Side-chain edits in an antibody Fv directed at a Bradyrhizobium aminotransferase

The target is a Bradyrhizobium enzyme of the pyridoxal phosphate-dependent aminotransferase class I/II fold, or possibly one domain of it: MLTGDQSFVGETVATYRARRDRTLARINAIPGLSCRPPDGAFYLYVNCAGLIGRMTLAGTRLESDSDVVMHLLEAAGVAVVQGTAYGLSPFFRASIATSQSALDEGTDRIARAVAELR

The starting binder is an antibody Fv, numbered sequentially along each chain: VH: EVQLVESGGGVVQPGGSLRLSCAASGFDFSEYSMSWIRQAPGKGLEWVSGITALGSLKYYRDSVKGRFTISRDNSRKTLYLQMNSLRAEDTAVYYCARVDNGPDLLDTLDYWGQGTTVTVSS VL: DIVMTQTPLSLPVTPGEPASISCRSNQDLVGYKDNVFLEWYLQKPGQSPRLLIYKASKRFSGVPDRFSGSGAGTDFTLRISRVEAEDVGVYYCMQNLQVPFTFGQGTKVDIK

Structure prediction before any mutation:
Amino acid sequence: MLTGDQSFVGETVATYRARRDRTLARINAIPGLSCRPPDGAFYLYVNCAGLIGRMTLAGTRLESDSDVVMHLLEAAGVAVVQGTAYGLSPFFRASIATSQSALDEGTDRIARAVAELR
Amino acid sequence: EVQLVESGGGVVQPGGSLRLSCAASGFDFSEYSMSWIRQAPGKGLEWVSGITALGSLKYYRDSVKGRFTISRDNSRKTLYLQMNSLRAEDTAVYYCARVDNGPDLLDTLDYWGQGTTVTVSS
Amino acid sequence: DIVMTQTPLSLPVTPGEPASISCRSNQDLVGYKDNVFLEWYLQKPGQSPRLLIYKASKRFSGVPDRFSGSGAGTDFTLRISRVEAEDVGVYYCMQNLQVPFTFGQGTKVDIK
């Protein structure tokens, strides 16, 4: 019975909470991004208003969260969902339902992509 | 200690090809963007091309677009420049440089190799 | 492309004396949050270039404090307060606001 192994369930929940908290802190350390603690365990809703109006090295101005999402995909290889797609602008949604090493790499890539902006 | 060592230079006829390599050691290569800079004999410095840490974006000066291809192999800690359709004006010493884009450094060219010489002559 | 213009192109100096190099851009080098995308490099005879100054005024690690940078917008200065024999070489400014990154023509500093 799945309810009979509560030590396994407790470890899984604690693992997702630890991933959430660490990733949240790392996102909030990136200039131009901010994120409130989410109600759920599997997504961060990241405010990217601080990136709107900045320029890529190639001269493209970021004018929307869709432009931010495209930049993260092109510069960092990170796929996130633009807030315009779910009615919340200027935000993007990032999944935290993966390993801590994948989250750390993803947030490092986001930080580097943001650091390219002028 | 950060080290960058270029190789692959040589003498080639116009229209020919060369592939430059830059072997990196002493730092986590996959964390840094890289650039190629060249210097023609008796002339100043000229930025040629750049590539992001994971190779996702590549940039070129206009005079080499379509002829040169920058690439990297992070598992081998090596940067490359494939140079095709070479012209006399591509004659130069070619340097690789590490780009440090940490929070304070704003994409500085903080370490340079010693250079490799490319000569394009008929 | 952003054009970087250095003056003078040749600067003979006597050791112990100050030296000053000007660099001008044809457009503003200030980006987001007033970051300044201007750098100075030194190429000593027979050597690769090395970074001296970034953000127009910040010395890179290991650069002696006799080197200082100043300026904003489009007009920048590198100053050497007391030139030493080891400071000979060609000095370049570079903008890294946008690609292609571009250098000034270089200023050759020689001992007179």

The site spans target residues Arg54 to Gly59 in strands and a loop, the helix end from Leu73 to Gly77, and the helical Arg109, Arg112 and Glu116, which lead to the terminal Arg118. Initially, heavy-chain CDR-H2 lies against target Glu74, Ala75 and Arg109, while heavy-chain Glu31 and Asp107 form salt bridges with target Arg112 and Arg118, respectively. Light-chain CDR-L1 and CDR-L3 gather around target Arg118 and Leu57. All structures and outcomes here come from computational prediction, and binding has not been measured. Each mutant is compared with the parent, the best design at that point.

The first mutant changes heavy-chain leucine 57 to asparagine and light-chain valine 30 to threonine. The leucine rests against target Glu74 and Ala75, whereas the valine makes no lasting contact. The pair is predicted to improve binding and is carried forward. Heavy-chain Asn57 stays against target Ala75 and hydrogen-bonds to its backbone, light-chain Thr30 remains uninvolved, and light-chain Leu97 loses a backbone hydrogen bond to target Arg118. An amide plausibly suits the exposed carbonyls at a helix end, although neither edit is tested alone.

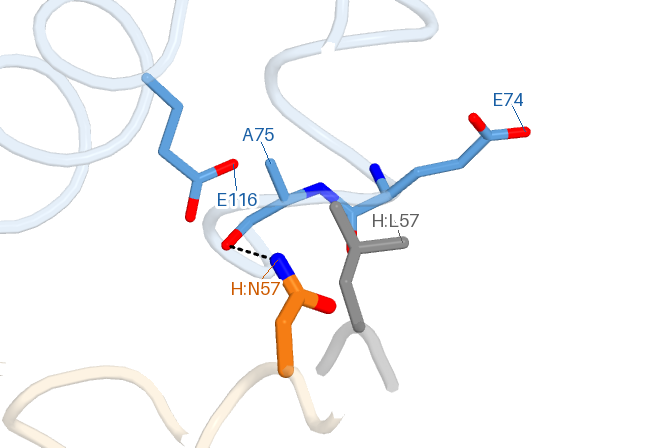
Heavy-chain leucine 57 to asparagine near target Glu74, Ala75 and Glu116, with the old side chain in gray, the new in orange and target residues in blue. Here and below, any dashes link polar atoms that lie close in one sampled model; some don't hold up in repeat predictions, and the text doesn't count them.

The next mutant changes heavy-chain leucine 54 to aspartate and tyrosine 59 to arginine. In the parent, the leucine lies against target Arg112, and the tyrosine touches target Leu57 and hydrogen-bonds to Glu116. The calculation strongly disfavors the pair. No reliable binding mode emerges, so new contacts cannot be assigned. Although each new charge might seem to complement a nearby target residue, the loss of nonpolar surface and the cost of desolvating charges may outweigh any attraction.

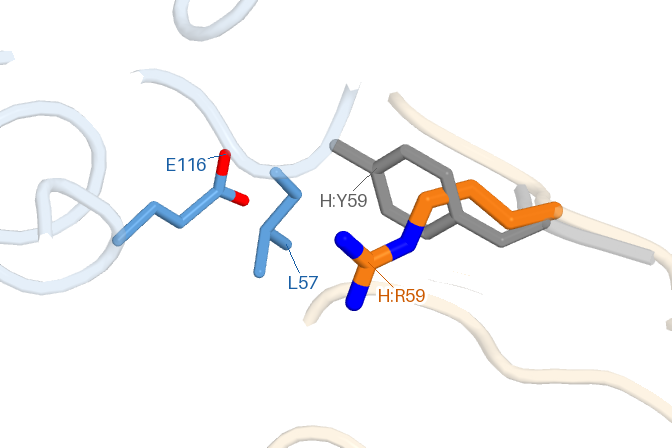
Heavy-chain tyrosine 59 to arginine near target Leu57 and Glu116, with the mutant superimposed on the parent's pose.

Light-chain glutamine 98, which grazes target Leu57 and Gly59 from CDR-L3, is changed to tryptophan. The predicted effect is negative, and the placement of the Fv becomes uncertain. The rigid indole may be too large to fit beside this strand and loop.

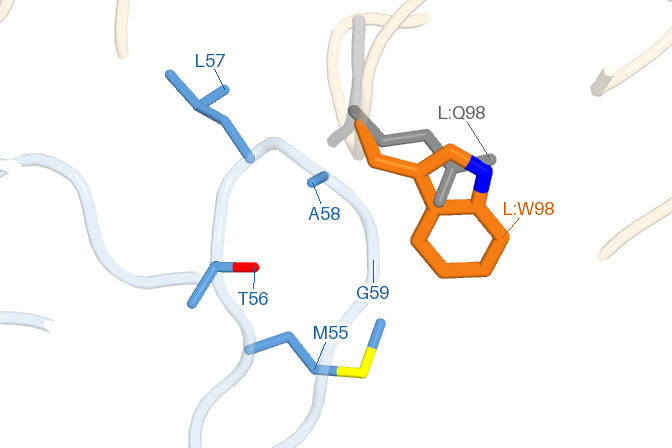
Light-chain glutamine 98 to tryptophan beside target Met55 to Gly59.

Another mutant combines heavy-chain aspartate 107 to glycine with light-chain phenylalanine 101 to tyrosine. The aspartate lies against target Arg118 and forms a salt bridge with it, while the phenylalanine contacts target Leu57. Together the edits are predicted to weaken binding, and the model finds no dependable pose. Glycine could loosen CDR-H3, or the added hydroxyl could be awkward beside a leucine, but these possibilities cannot be separated.

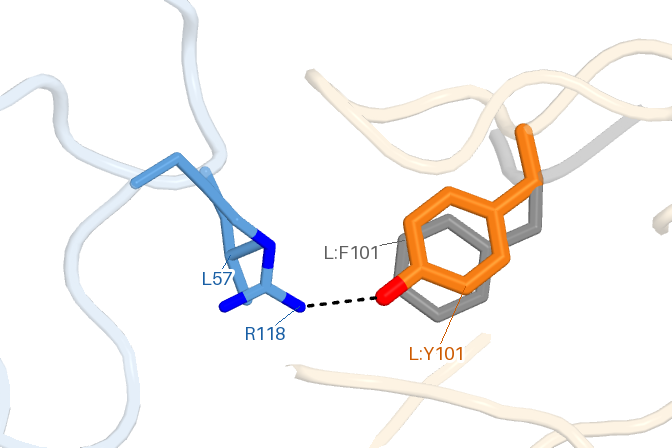
Light-chain phenylalanine 101 to tyrosine near target Leu57 and Arg118.

Heavy-chain aspartate 107 to glutamate, made alone, lengthens the partner of target Arg118 by a methylene while preserving its charge. This edit is predicted to diminish binding greatly. With the complex no longer confidently modelled, the cause is uncertain, but the extra length may put the carboxylate where it is poorly accommodated.

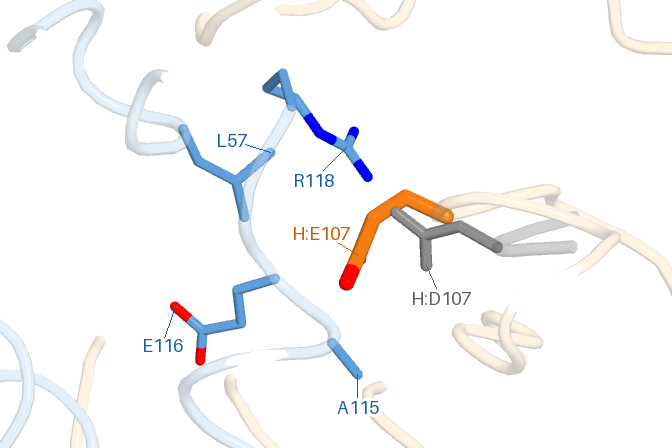
Heavy-chain aspartate 107 to glutamate near target Leu57, Ala115, Glu116 and Arg118.

Heavy-chain glycine 55, in CDR-H2, has no persistent contact with the target and is changed to leucine. The calculation strongly favors this mutant, which becomes the parent. The new side chain covers target Ala75 and Ala76, heavy-chain Leu54 now also reaches target Ala76, and light-chain Gln98 settles against target Gly59. In exchange, heavy-chain Ser56 loses its hydrogen bond to target Ala75, heavy-chain Asn57 no longer rests against that residue, and heavy-chain Asp107 keeps only its salt bridge to target Arg118. The alanines offer a low, nonpolar surface, and burying it probably more than repays these losses.

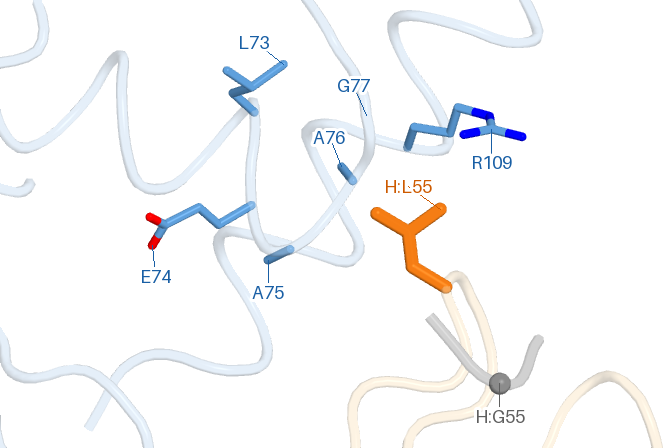
Heavy-chain glycine 55 to leucine near target Leu73 to Gly77 and Arg109, with the earlier binder superimposed on the mutant's pose.

Light-chain glutamine 98, now in contact with target Gly59, is changed to isoleucine. The edit is predicted to strengthen binding and is retained. Isoleucine spans target Met55, Leu57 and Gly59. Taken with the tryptophan result, this suggests that the patch suits a compact hydrophobic side chain better than a polar amide or a broad ring system.

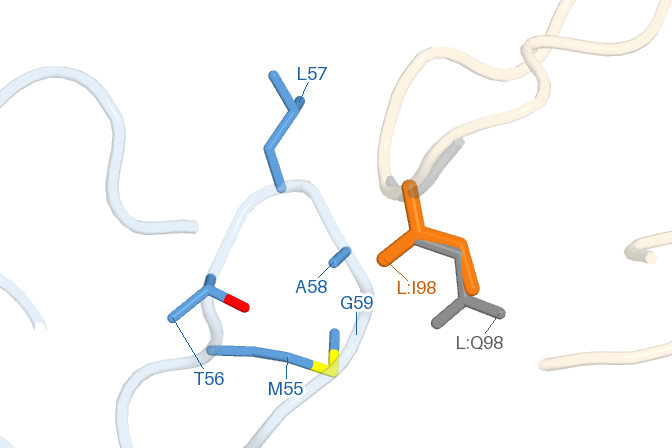
Light-chain glutamine 98 to isoleucine beside target Met55 to Gly59.

In CDR-H1, heavy-chain serine 30 only brushes target Arg112 and is changed to glycine. Predicted binding is essentially unchanged, and the parent is kept. Glycine makes the same marginal contact, so the hydroxyl appears to contribute little.

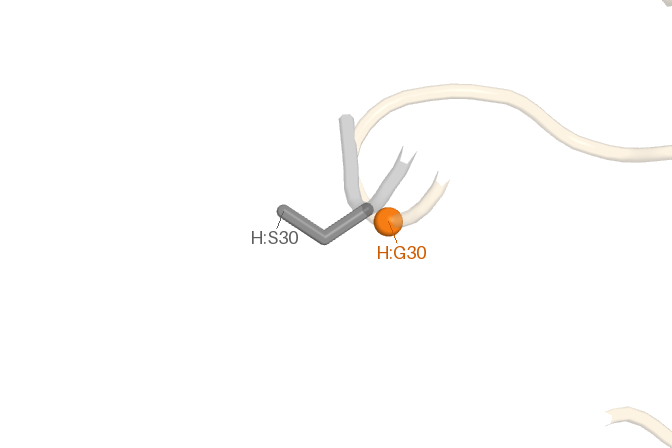
Heavy-chain serine 30 to glycine, with no target residue near enough to be drawn.

Heavy-chain leucine 106 to glycine removes a CDR-H3 side chain that lightly touches target Arg118. The calculation shows no real preference, and the edit is not adopted. Glycine has no regular target contact, and heavy-chain Tyr59 and light-chain Val99 no longer rest against target Leu57. The leucine seems peripheral, although the contacts do not explain why those other losses cost so little.

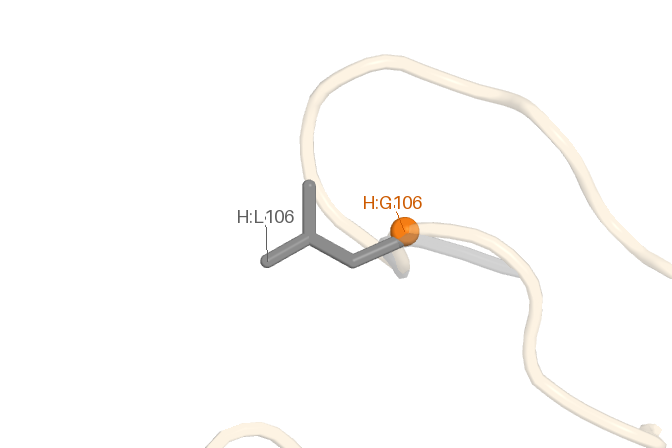
Heavy-chain leucine 106 to glycine, with no target residue within drawing range.

A CDR-L1 mutant changes light-chain glycine 31 to aspartate and tyrosine 32 to tryptophan. The glycine skims target Arg118, while the tyrosine lies against target Arg54 and shares a backbone-to-backbone hydrogen bond with Arg118. These edits are predicted to impair binding. The aspartate touches target Arg118 without forming a salt bridge, and the tryptophan contacts both arginines but lacks the backbone bond. Light-chain Ile98 also loses target Gly59. Added bulk at either position may displace the loop.

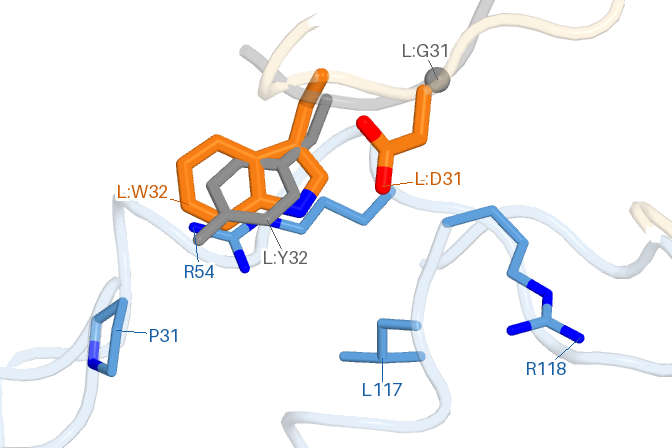
Light-chain glycine 31 to aspartate and tyrosine 32 to tryptophan near target Pro31, Arg54, Leu117 and Arg118.

Heavy-chain aspartate 107, still salt-bridged to target Arg118, is changed to tyrosine. The predicted effect is neutral, so the aspartate stays. The ring meets target Leu57 instead, while light-chain Val99 loses its nonpolar contact with that residue. The new contact may compensate for the salt bridge, which is evidently dispensable in this parent. Since glutamate fared so poorly in an earlier parent, fit probably matters more here than charge alone.

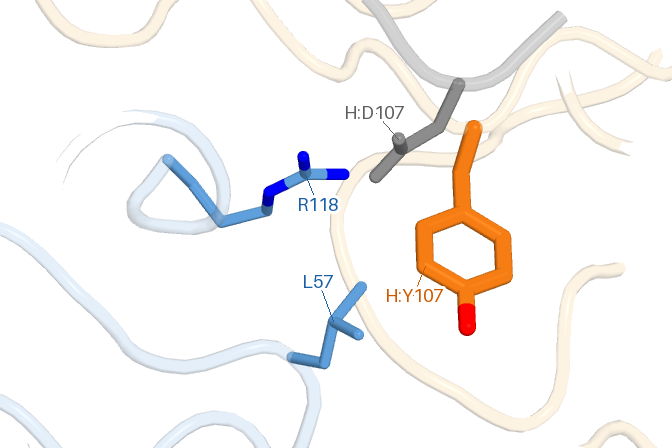
Heavy-chain aspartate 107 to tyrosine near target Leu57 and Arg118.

Heavy-chain leucine 55, which covers target Ala75 and Ala76, is returned to glycine. The reversion is predicted to weaken binding sharply. The position loses its hold on the target, and heavy-chain Leu54 no longer reaches target Ala76. Agreement in both directions supports the inference that covering these alanines is a major contribution.

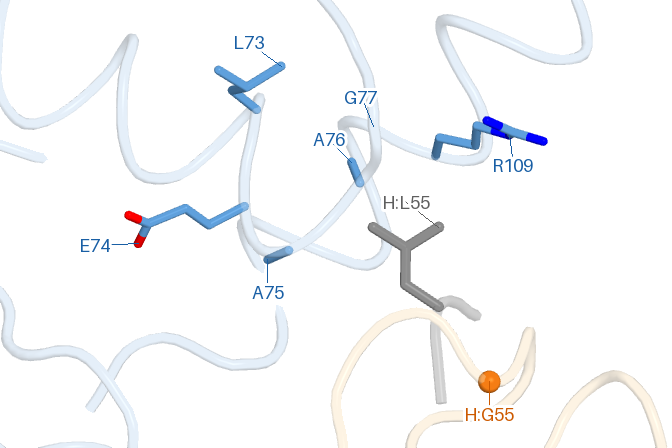
Heavy-chain leucine 55 to glycine near target Leu73 to Gly77 and Arg109.

Light-chain phenylalanine 37, whose ring lies against target Arg118, is changed to tyrosine. The calculation neither favors nor disfavors this edit, and the parent stands. Tyrosine keeps the contact, suggesting that the ring supplies the interaction and the hydroxyl is merely tolerated.

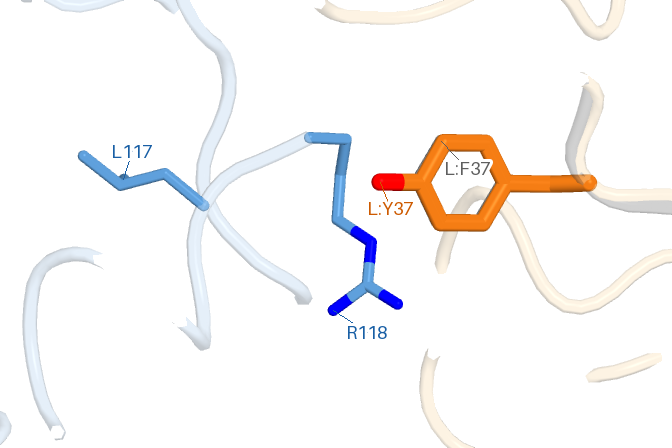
Light-chain phenylalanine 37 to tyrosine near target Leu117 and Arg118.

The converse exchange, heavy-chain tyrosine 59 to phenylalanine, alters a residue in contact with target Leu57. Little change in binding is predicted, and tyrosine is retained. The ring still meets target Leu57, though light-chain Ile98 loses target Met55. The earlier hydrogen bond to target Glu116 is already absent from this parent, so the hydroxyl probably has little to contribute.

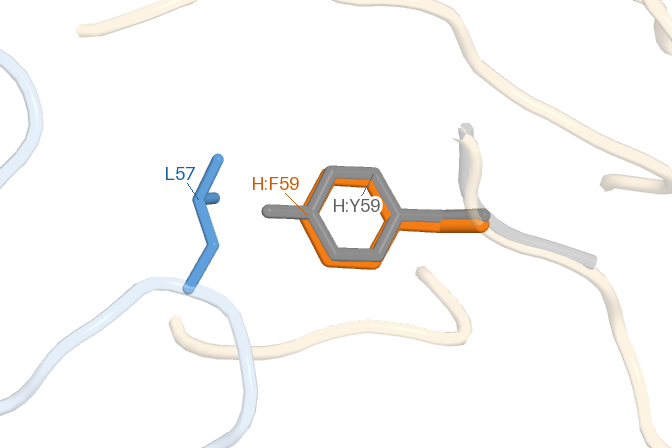
Heavy-chain tyrosine 59 to phenylalanine beside target Leu57.

Light-chain tyrosine 32 to glycine removes the ring that rests against target Arg54, at a position whose backbone bonds to target Arg118. Predicted binding stays about level, leaving the parent in place. The ring contact disappears, but the backbone hydrogen bond survives. That bond, missing from the mutant bearing tryptophan here, may matter more than the side chain.

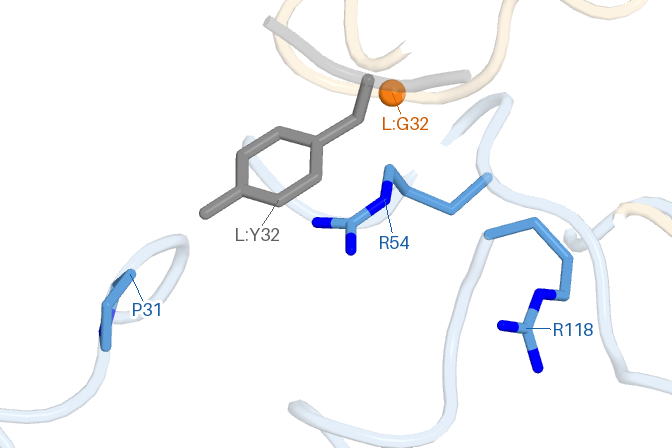
Light-chain tyrosine 32 to glycine near target Pro31, Arg54 and Arg118.

Light-chain glycine 31, at the fringe of target Arg118, is changed to leucine. This mutant is disfavored by the calculation. Leucine gains contact with target Met55 and Arg118, but light-chain Tyr32 loses its backbone hydrogen bond to Arg118. Both mutants that replace this glycine lack the bond, which suggests that a side chain here disturbs the loop's approach.

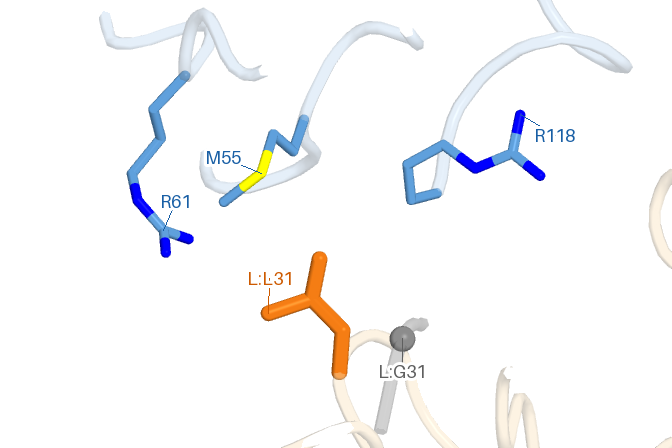
Light-chain glycine 31 to leucine near target Met55, Arg61 and Arg118.

The best design overall carries heavy-chain glycine 55 to leucine and leucine 57 to asparagine, with light-chain valine 30 to threonine and glutamine 98 to isoleucine. Its interface is confidently modelled, and it is predicted to bind far more strongly than the starting Fv.

Its sequence is: VH: EVQLVESGGGVVQPGGSLRLSCAASGFDFSEYSMSWIRQAPGKGLEWVSGITALLSNKYYRDSVKGRFTISRDNSRKTLYLQMNSLRAEDTAVYYCARVDNGPDLLDTLDYWGQGTTVTVSS VL: DIVMTQTPLSLPVTPGEPASISCRSNQDLTGYKDNVFLEWYLQKPGQSPRLLIYKASKRFSGVPDRFSGSGAGTDFTLRISRVEAEDVGVYYCMQNLIVPFTFGQGTKVDIK

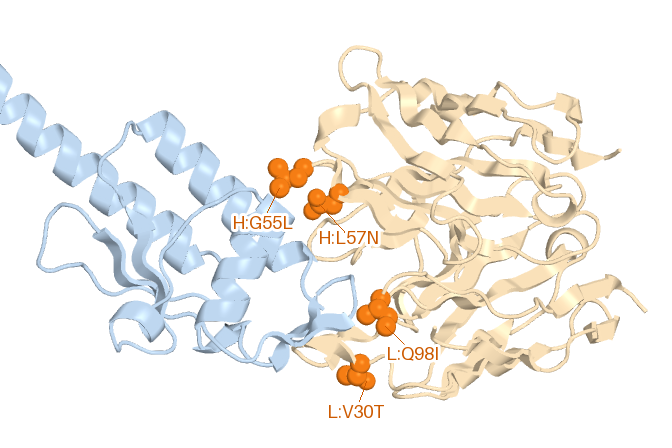
The final complex, with the target in pale blue, the binder in pale orange and side chains that differ from the start as orange spheres.

For this target, the predictions favor aliphatic cover of two patches. The clearest need is leucine at heavy-chain 55 over target Ala75 and Ala76, supported by heavy-chain Leu54. Isoleucine at light-chain 98 suits target Met55, Leu57 and Gly59, with light-chain Val99 and Phe101 and an aromatic ring at heavy-chain 59 also surrounding target Leu57. Polar contacts accompany these patches: heavy-chain Asn57 bonds to the backbone of target Glu74 in the final model, and heavy-chain Glu31 pairs with target Arg112. Target Arg118 is held by backbone hydrogen bonds from light-chain 32, 96 and 97, an aromatic ring at light-chain 37, and heavy-chain Asp107, which tyrosine can replace.

The predictions also favor keeping glycine at light-chain 31, whereas the side chains at heavy-chain 30 and 106 and light-chain 32 appear individually dispensable. They argue against glycine at heavy-chain 55, glutamate at heavy-chain 107 and tryptophan at light-chain 98. They likewise argue against aspartate and arginine together at heavy-chain 54 and 59, and against glycine at heavy-chain 107 combined with tyrosine at light-chain 101.